Mutating a nanobody against a bacterial YlxP-like protein

Target, a YlxP-like protein: MIVSAEIDGMIHGAQSLKEKRAVLRRVQSRIQNEFNVSVSEIDHQNLWQRTKIGVVTISYDYKKAEQTIQKVLHFIDSFPGFERMDTFLERL

Starting nanobody binder, numbered sequentially along the chain like the target: QVQLQESGGGLVQPGGSLRLSCAASGSTDGILQMGWYRQVPGKERELVATIDIDGFTYFADSARGRFTISRGNAKNTVYLQMNNLKPEDTAVYYCWSQDYEDLDTGTWGQGTQVTVSS

Predicted complex (target, then binder):
């Protein structure tokens, strides 16, 4: 059972593409180390502040997969320098 | 390259309004987004608002609900409408743009002073 999330975010402290990418690298690395998920920037790669992150996980049922995604979202909400905006979850 | 011309700054009383304008000229076809930063002397520049080519807008917490950003007819001019101005909004406001040919450095205007004082 597969659940995905598309997460719109802002890295409002970034004043260069390099600074944005450094924040994203930290966010992605922490997520990959702490959760059983695949994560990638799926849009806005060239904008200093704006990003869209895709996260996907697999589990034996949809409720467990959704719980993992919710833990990832909660972690992102606690990450300094990253503001989560619209988030879209989908059962695949 | 892209050149930015700002206007609309000035002195205003608390609770007042100003409208800043930024006109982009030159090689404007590749502009991805435009926006406004501000800087108080001795502090780092801070983001105020952005608008991208698709019309997506973002506002910093200090601006949200009081400021609006829009584009003009040719989409090479952006406006920052600042309402209910407070003394802490006093700063130099810089127009800024990012384009495909200069993703990392962007282009900055010369700045326009906004002063909110009784």
């Amino acid at each position: 059972m597969i659940v995905s999330a598309e997460i719109d975010g802002m890295i409002h402290g970034a004043q260069s593409l390099k600074e944005k990418r450094a924040v994203l690298r930290r966010v992605q690395s922490r997520i990959q180390n702490e959760f059983n998920v695949s994560v990638s920037e799926i849009d806005h790669q060239n904008l200093w502040q704006r990003t869209k992150i895709g996260v996907v996980t697999i589990s034996y049922d949809y409720k467990k997969a959704e719980q993992t995604i919710q833990k990832v979202l909660h972690f992102i909400d606690s990450f300094p320098g990253f503001e989560r905006m619209d988030t879209f979850l989908e059962r695949l | 390259q892209v050149q930015l011309q700002e206007s609309g700054g000035g002195l205003v009383q608390p609770g007042g309004s100003l409208r800043l304008s930024c006109a982009a000229s030159g090689s404007t076809d590749g502009i991805l987004q435009m926006g406004w930063y501000r800087q108080v002397p001795g502090k780092e520049r801070e983001l105020v608002a952005t608008i991208d080519i698709d019309g997506f807008t973002y506002f910093a917490d200090s601006a949200r609900g009081r400021f609006t950003i829009s584009r003009g007819n040719a989409k090479n001019t952006v406006y920052l409408q600042m309402n209910n101005l407070k003394p802490e909004d006093t700063a130099v406001y810089y127009c800024w743009s990012q384009d495909y040919e200069d993703l990392d450095t962007g282009t900055w205007g010369q700045g326009t002073q906004v002063t909110v004082s009784s």

All structures and effects on binding described here are computed predictions, not measurements.

1. Q: What does Y58->L do in the binder's CDR2? A: It is predicted to be beneficial. The tyrosine lies against target M10 and H12 and hydrogen-bonds to E83. Leucine keeps M10 and trades the others for target Q49, R50 and M85, which suggests that a compact nonpolar side chain suits this methionine-lined patch. Elsewhere, binder L103 reaches target L17, while binder D61 comes near the like charge of target E83. The candidate becomes the best design so far.

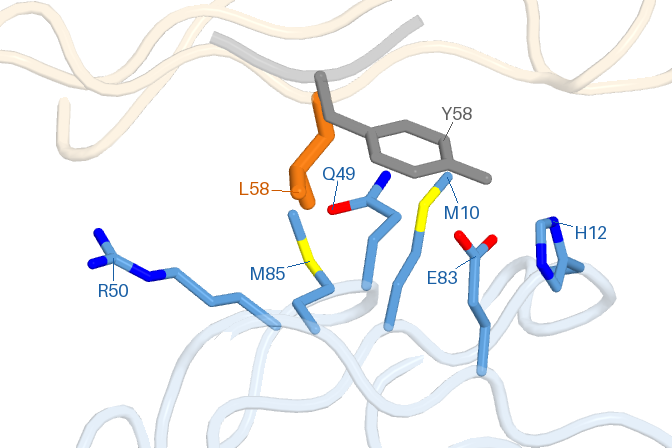
Y58->L beside target M10, H12, Q49, R50, E83 and M85, with the old side chain gray, the new one orange and target residues blue. Here and below, any dashes link polar atoms that lie close in one sampled model; the text goes by what most predictions agree on, which may be fewer bonds.

2. Q: How does the binder respond to F56->Y + Q98->L, in CDR2 and CDR3? A: Predicted affinity increases. Either ring at 56 rests on target R50. Leucine at 98 gives up glutamine's hydrogen bond to the target N46 backbone, keeps W48 and adds L47, a plausible hydrophobic partner. Binder D54 also gains a salt bridge with target R50, while binder L58 loses target M85. Neither mutation can take sole credit, and both are carried forward.

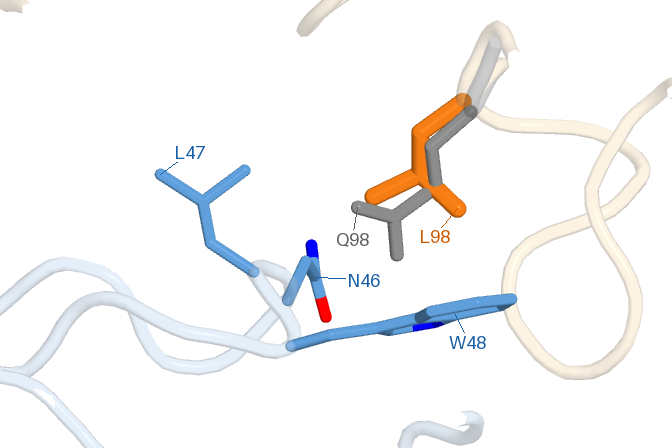
Q98->L with target N46, L47 and W48.

3. Q: What follows from D104->S + T105->S in CDR3? A: Predicted affinity decreases sharply. Binder D104 only grazes target S16, L17, K18 and W48, and serine no longer reaches K18. Position 105 brushes target W48 either way. Losing a negative charge near the lysine may matter, but such faint contacts hardly explain so large a drop. The pair is discarded.

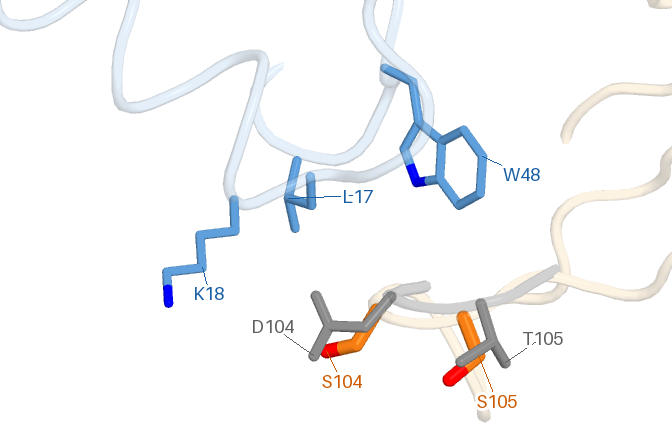
D104->S + T105->S near target L17, K18 and W48.

4. Q: What happens with Q33->Y + L58->Y, in CDR1 and CDR2? A: The pair is predicted to be strongly deleterious, and the candidate cannot be placed reliably on the target. In the best design so far, binder Q33 touches target L47 and hydrogen-bonds to Q49, while binder L58 meets target M10, Q49 and R50. Two bulky rings might crowd the area around Q49. Neither is kept.

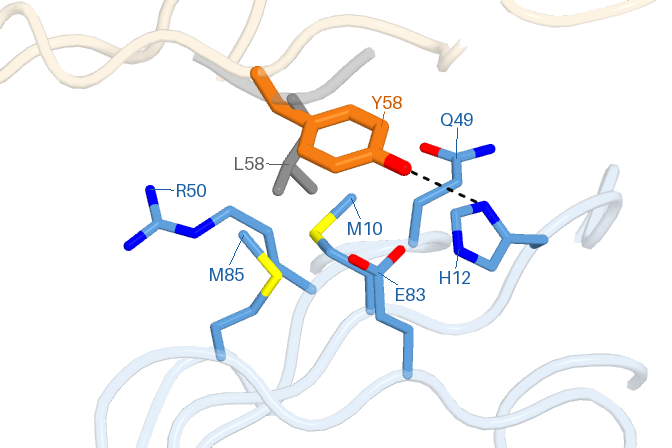
L58->Y among target M10, H12, Q49, R50, E83 and M85.

5. Q: What is the effect of L58->Y alone? A: Predicted affinity decreases. Tyrosine retains target M10 but contacts H12 in place of Q49 and R50, so leucine stays. The loss is smaller than in candidate 4, which implies that Q33->Y does additional harm there.

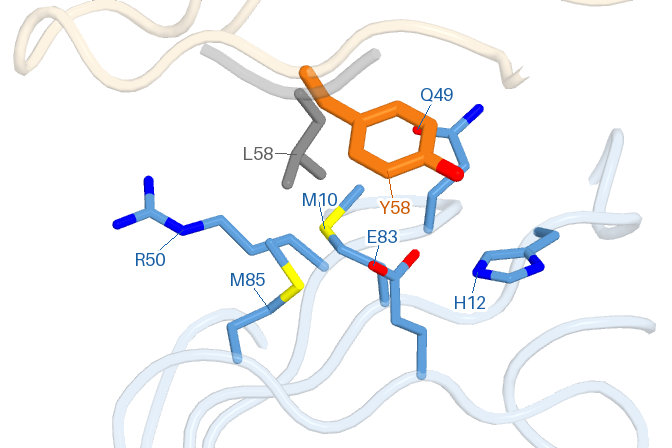
L58->Y on its own, with target M10, H12, Q49, R50, E83 and M85.

6. Q: How does W96->M + G106->I in CDR3 fare? A: It is predicted to be highly deleterious, with no dependable binding arrangement. Before the mutations, binder W96 lies against target W48, and binder G106 just skims it. Methionine removes an aromatic contact, while isoleucine adds bulk and restricts the backbone where glycine allowed freedom. Either could be responsible, and both are dropped.

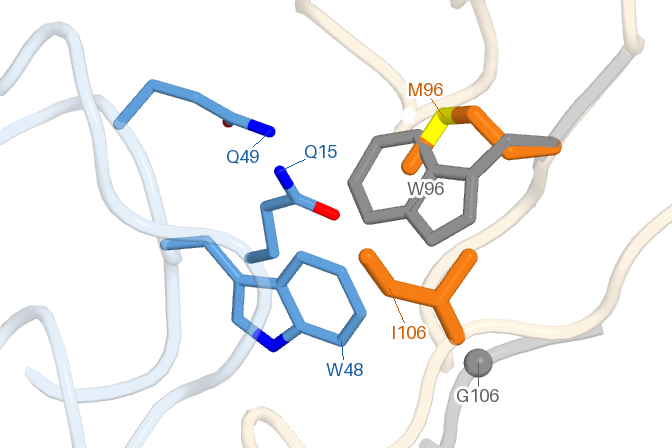
W96->M + G106->I laid onto the earlier design's pose, with target Q15, W48 and Q49.

7. Q: What comes of L32->A + T50->L, in CDR1 and CDR2? A: Predicted affinity decreases steeply, and the candidate's position on the target is uncertain. Binder L32 normally covers target L47, and binder T50 sits at the edge of target Q49. Alanine offers less nonpolar surface, and leucine may be too large beside Q49, but the effects cannot be separated. The best design so far stands.

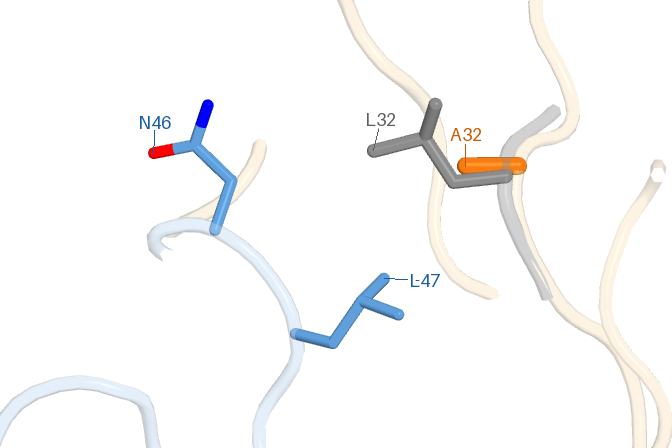
L32->A near target N46 and L47.

8. Q: What does L98->I + D104->I do in CDR3? A: A large decrease in affinity is predicted. Isoleucine at 98 still meets target L47 and W48, but binder L32 loses its contact with target L47. Isoleucine at 104 stays loosely near target S16, L17 and W48 and, like serine earlier, misses K18. The missing charge is again a suspect, as is the effect of branching close to the backbone on loop shape. The pair is not adopted.

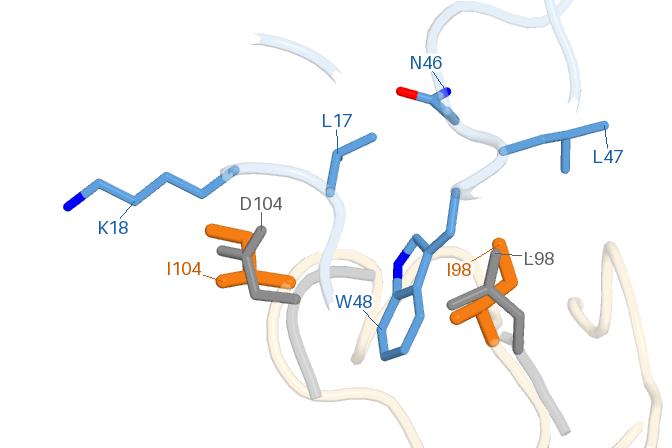
L98->I + D104->I with target L17, K18, N46, L47 and W48.

9. Q: How does the binder take L58->R + Y100->H, in CDR2 and CDR3? A: The combination is predicted to be strongly deleterious and gives no trustworthy complex. Binder L58 sits against target M10, Q49 and R50, whereas binder Y100 only brushes target N46. Arginine at 58 would put a positive charge beside a methionine and another arginine, making it the likelier cause, though this is not isolated. Both mutations are set aside.

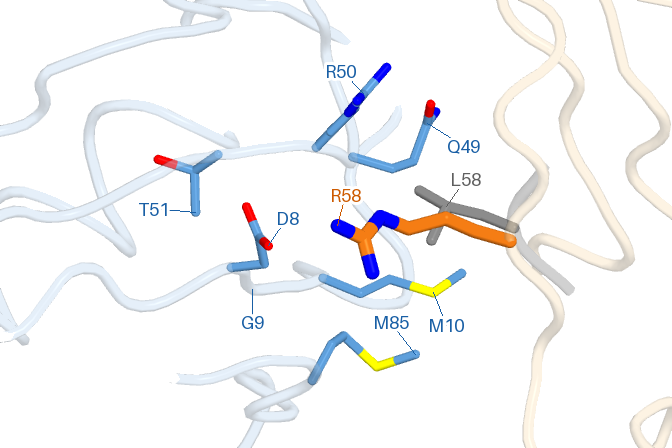
L58->R with target D8, G9, M10, Q49, R50, T51 and M85.

10. Q: What is the result of D54->Y in CDR2? A: Predicted affinity decreases greatly, and no reliable placement emerges. Binder D54 forms a salt bridge with target R50, which tyrosine cannot replace. This single mutation accounts for the loss, perhaps through the missing charge, the added bulk or a change in the loop's shape. Aspartate stays.

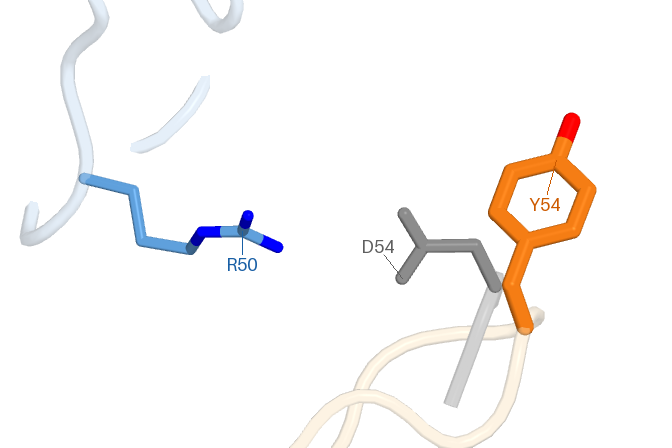
D54->Y beside target R50.

11. Q: What happens with L32->I + L103->M, in CDR1 and CDR3? A: The pair is predicted to be deleterious. Isoleucine at 32 preserves the contact with target L47. Methionine at 103 keeps target N46 and the backbone hydrogen bond to W48, but lacks leucine's contact with target L17. That lost hydrophobic contact may contribute, and both leucines are retained.

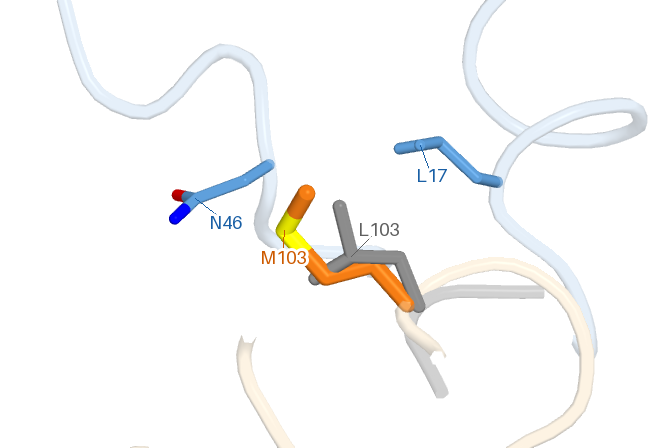
L103->M with target L17 and N46.

12. Q: What follows from D54->T + D104->G, in CDR2 and CDR3? A: Predicted affinity decreases markedly, leaving the binding arrangement unresolved. The mutations remove the carboxylate paired with target R50 and the one near target K18. Threonine is small, so bulk at 54 is an unlikely explanation this time. Lost charge is plausible at either site, and glycine may also loosen CDR3. Both aspartates remain.

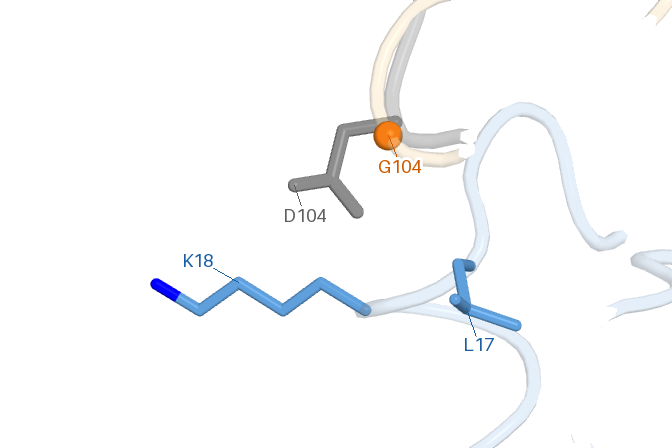
D104->G near target L17 and K18.

13. Q: How does L98->Q + D102->N in CDR3 fare? A: It is predicted to be beneficial. Glutamine at 98 regains its hydrogen bond to the target N46 backbone and keeps W48, while giving up L47. Position 102 has no lasting target contact in either form. Binder D104 now hydrogen-bonds to the target L17 backbone, including a backbone-to-backbone bond, and binder Y37 meets target W48, although the salt bridge from binder D54 to target R50 disappears. CDR3 may be seating better, through either mutation. This is the new best design so far.

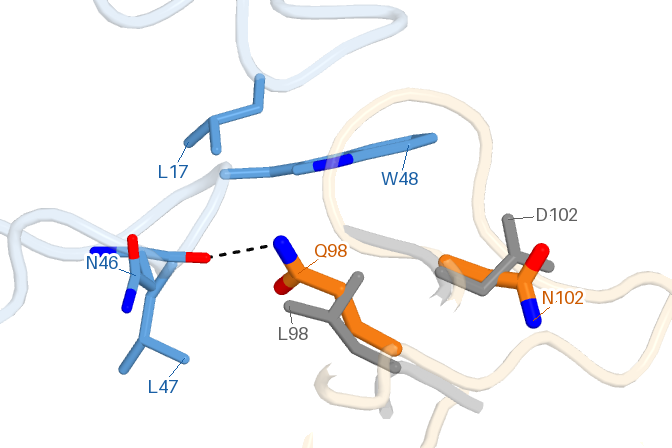
L98->Q + D102->N with target L17, N46, L47 and W48.

14. Q: What does D52->E + W96->S do, in CDR2 and CDR3? A: Predicted affinity increases. The longer glutamate keeps the salt bridge with target R50 and also lies against R50 and L47. Tryptophan at 96 contacts target W48 and Q49, whereas serine only skims W48. Binder framework residues Y37 and R45 gain contacts with target Q15, while binder L32 loses target L47 and binder Q33 loses its hydrogen bond to target Q49. The interface seems to resettle, and the large ring at 96 is dispensable in this combination. Both mutations are carried forward.

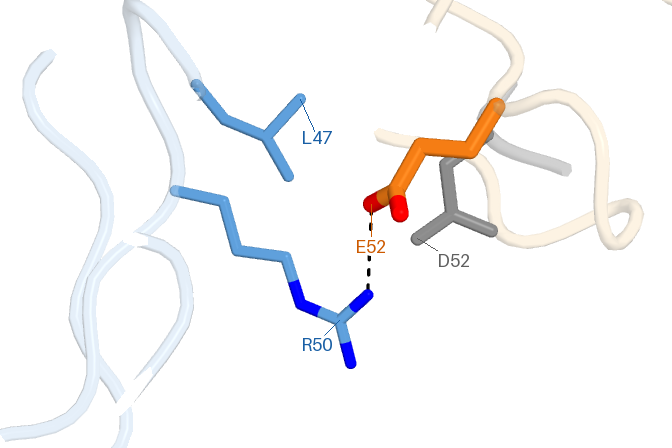
D52->E with target L47 and R50.

15. Q: What comes of L103->F + D104->V in CDR3? A: The pair is predicted to be very deleterious. Phenylalanine keeps the backbone hydrogen bond to target W48 but exchanges N46 for L17. Binder D104 hydrogen-bonds to the backbone of target L17 and K18, at the start of a helix, and through its own backbone to W48. Valine retains only the backbone-to-backbone bond with L17, and binder L58 also loses target Q49. A carboxylate suits the exposed amide groups at a helix start, so its removal is a plausible cause. The candidate is not kept.

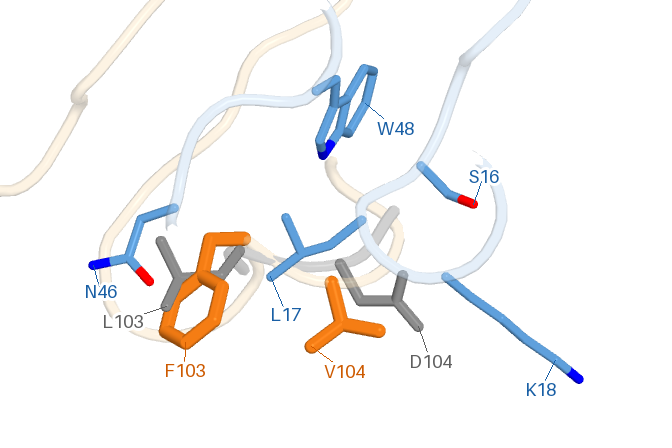
L103->F + D104->V with target S16, L17, K18, N46 and W48.

16. Q: What is the effect of Y56->F + L58->Y in CDR2? A: It is predicted to be neutral. Position 56 still rests on target R50. Tyrosine at 58 keeps target M10, trades Q49, R50 and M85 for H12 and E83, and hydrogen-bonds to E83. Binder L47 also reaches target H12. The new contacts may offset the lost ones, so leucine's earlier advantage appears to depend on its surroundings. The best design so far is unchanged.

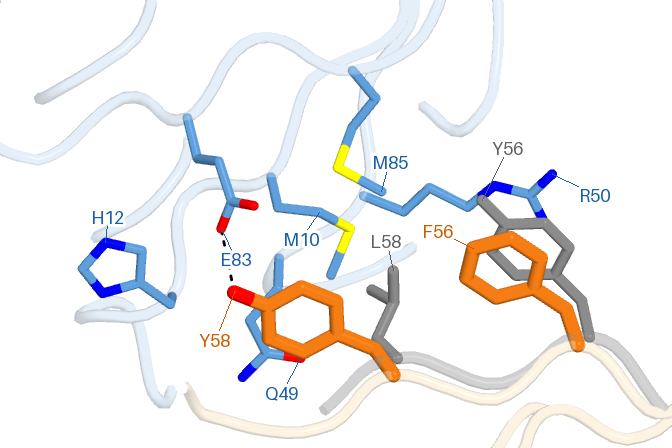
Y56->F + L58->Y with target M10, H12, Q49, R50, E83 and M85.

17. Q: How does the binder respond to Y100->H + T105->V in CDR3? A: Predicted affinity stays about the same. Histidine loses tyrosine's faint contact with target N46, and valine grazes target Q15, S16 and W48 just as threonine does. Both positions look peripheral, which adds to the suspicion of L58->R in candidate 9 and D104->S in candidate 3. Neither mutation is adopted.

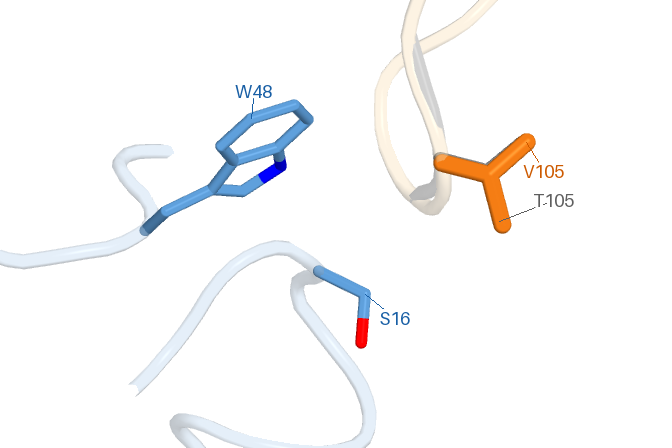
T105->V near target S16 and W48.

The best design overall is candidate 14, which carries D52->E + F56->Y + Y58->L + W96->S + D102->N relative to the start. Its modelled interface is confident and its predicted affinity is much higher than the starting binder's.

Final sequence: QVQLQESGGGLVQPGGSLRLSCAASGSTDGILQMGWYRQVPGKERELVATIEIDGYTLFADSARGRFTISRGNAKNTVYLQMNNLKPEDTAVYYCSSQDYENLDTGTWGQGTQVTVSS

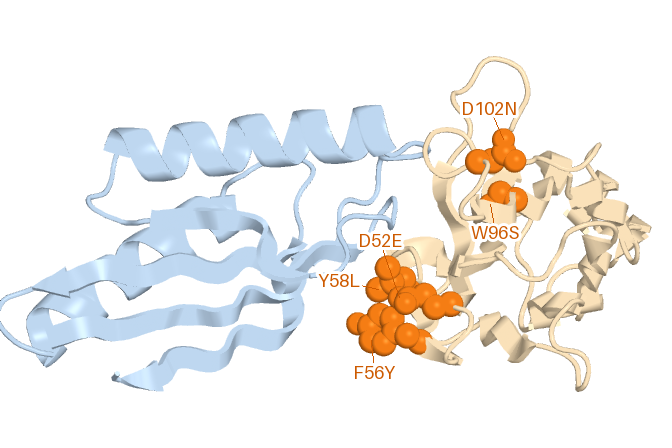
The whole final complex, with the target pale blue, the binder pale orange and side chains that differ from the start as orange spheres.

What does this target want from a binder? The predictions favor close cover of its N46 to Q49 loop. Binder Y37, Q98 and W108 surround target W48, and binder L103 and D104 hydrogen-bond to it through their backbones. Binder Q33 and Y37 supply contact with target L47 and a hydrogen bond to Q49, respectively, while binder R45 hydrogen-bonds to target Q15. Both glutamine and leucine appear at 98 in improved designs.

Around target R50, the predictions favor an acid at binder 52, an aromatic ring at 56 and aspartate at 54, although that aspartate's salt bridge does not persist. Leucine at binder 58 suits target M10 and M85, with tyrosine comparable in one setting, and binder R64 pairs with target E83. At target L17 and K18, aspartate at binder 104 is favored: every candidate that replaces it has much lower predicted affinity, though each carries a second mutation.

The clearest thing to avoid is tyrosine at binder 54, followed by tyrosine at 33. Arginine at 58, isoleucine at 106 and leucine at 50 are suspect, but appear only in pairs.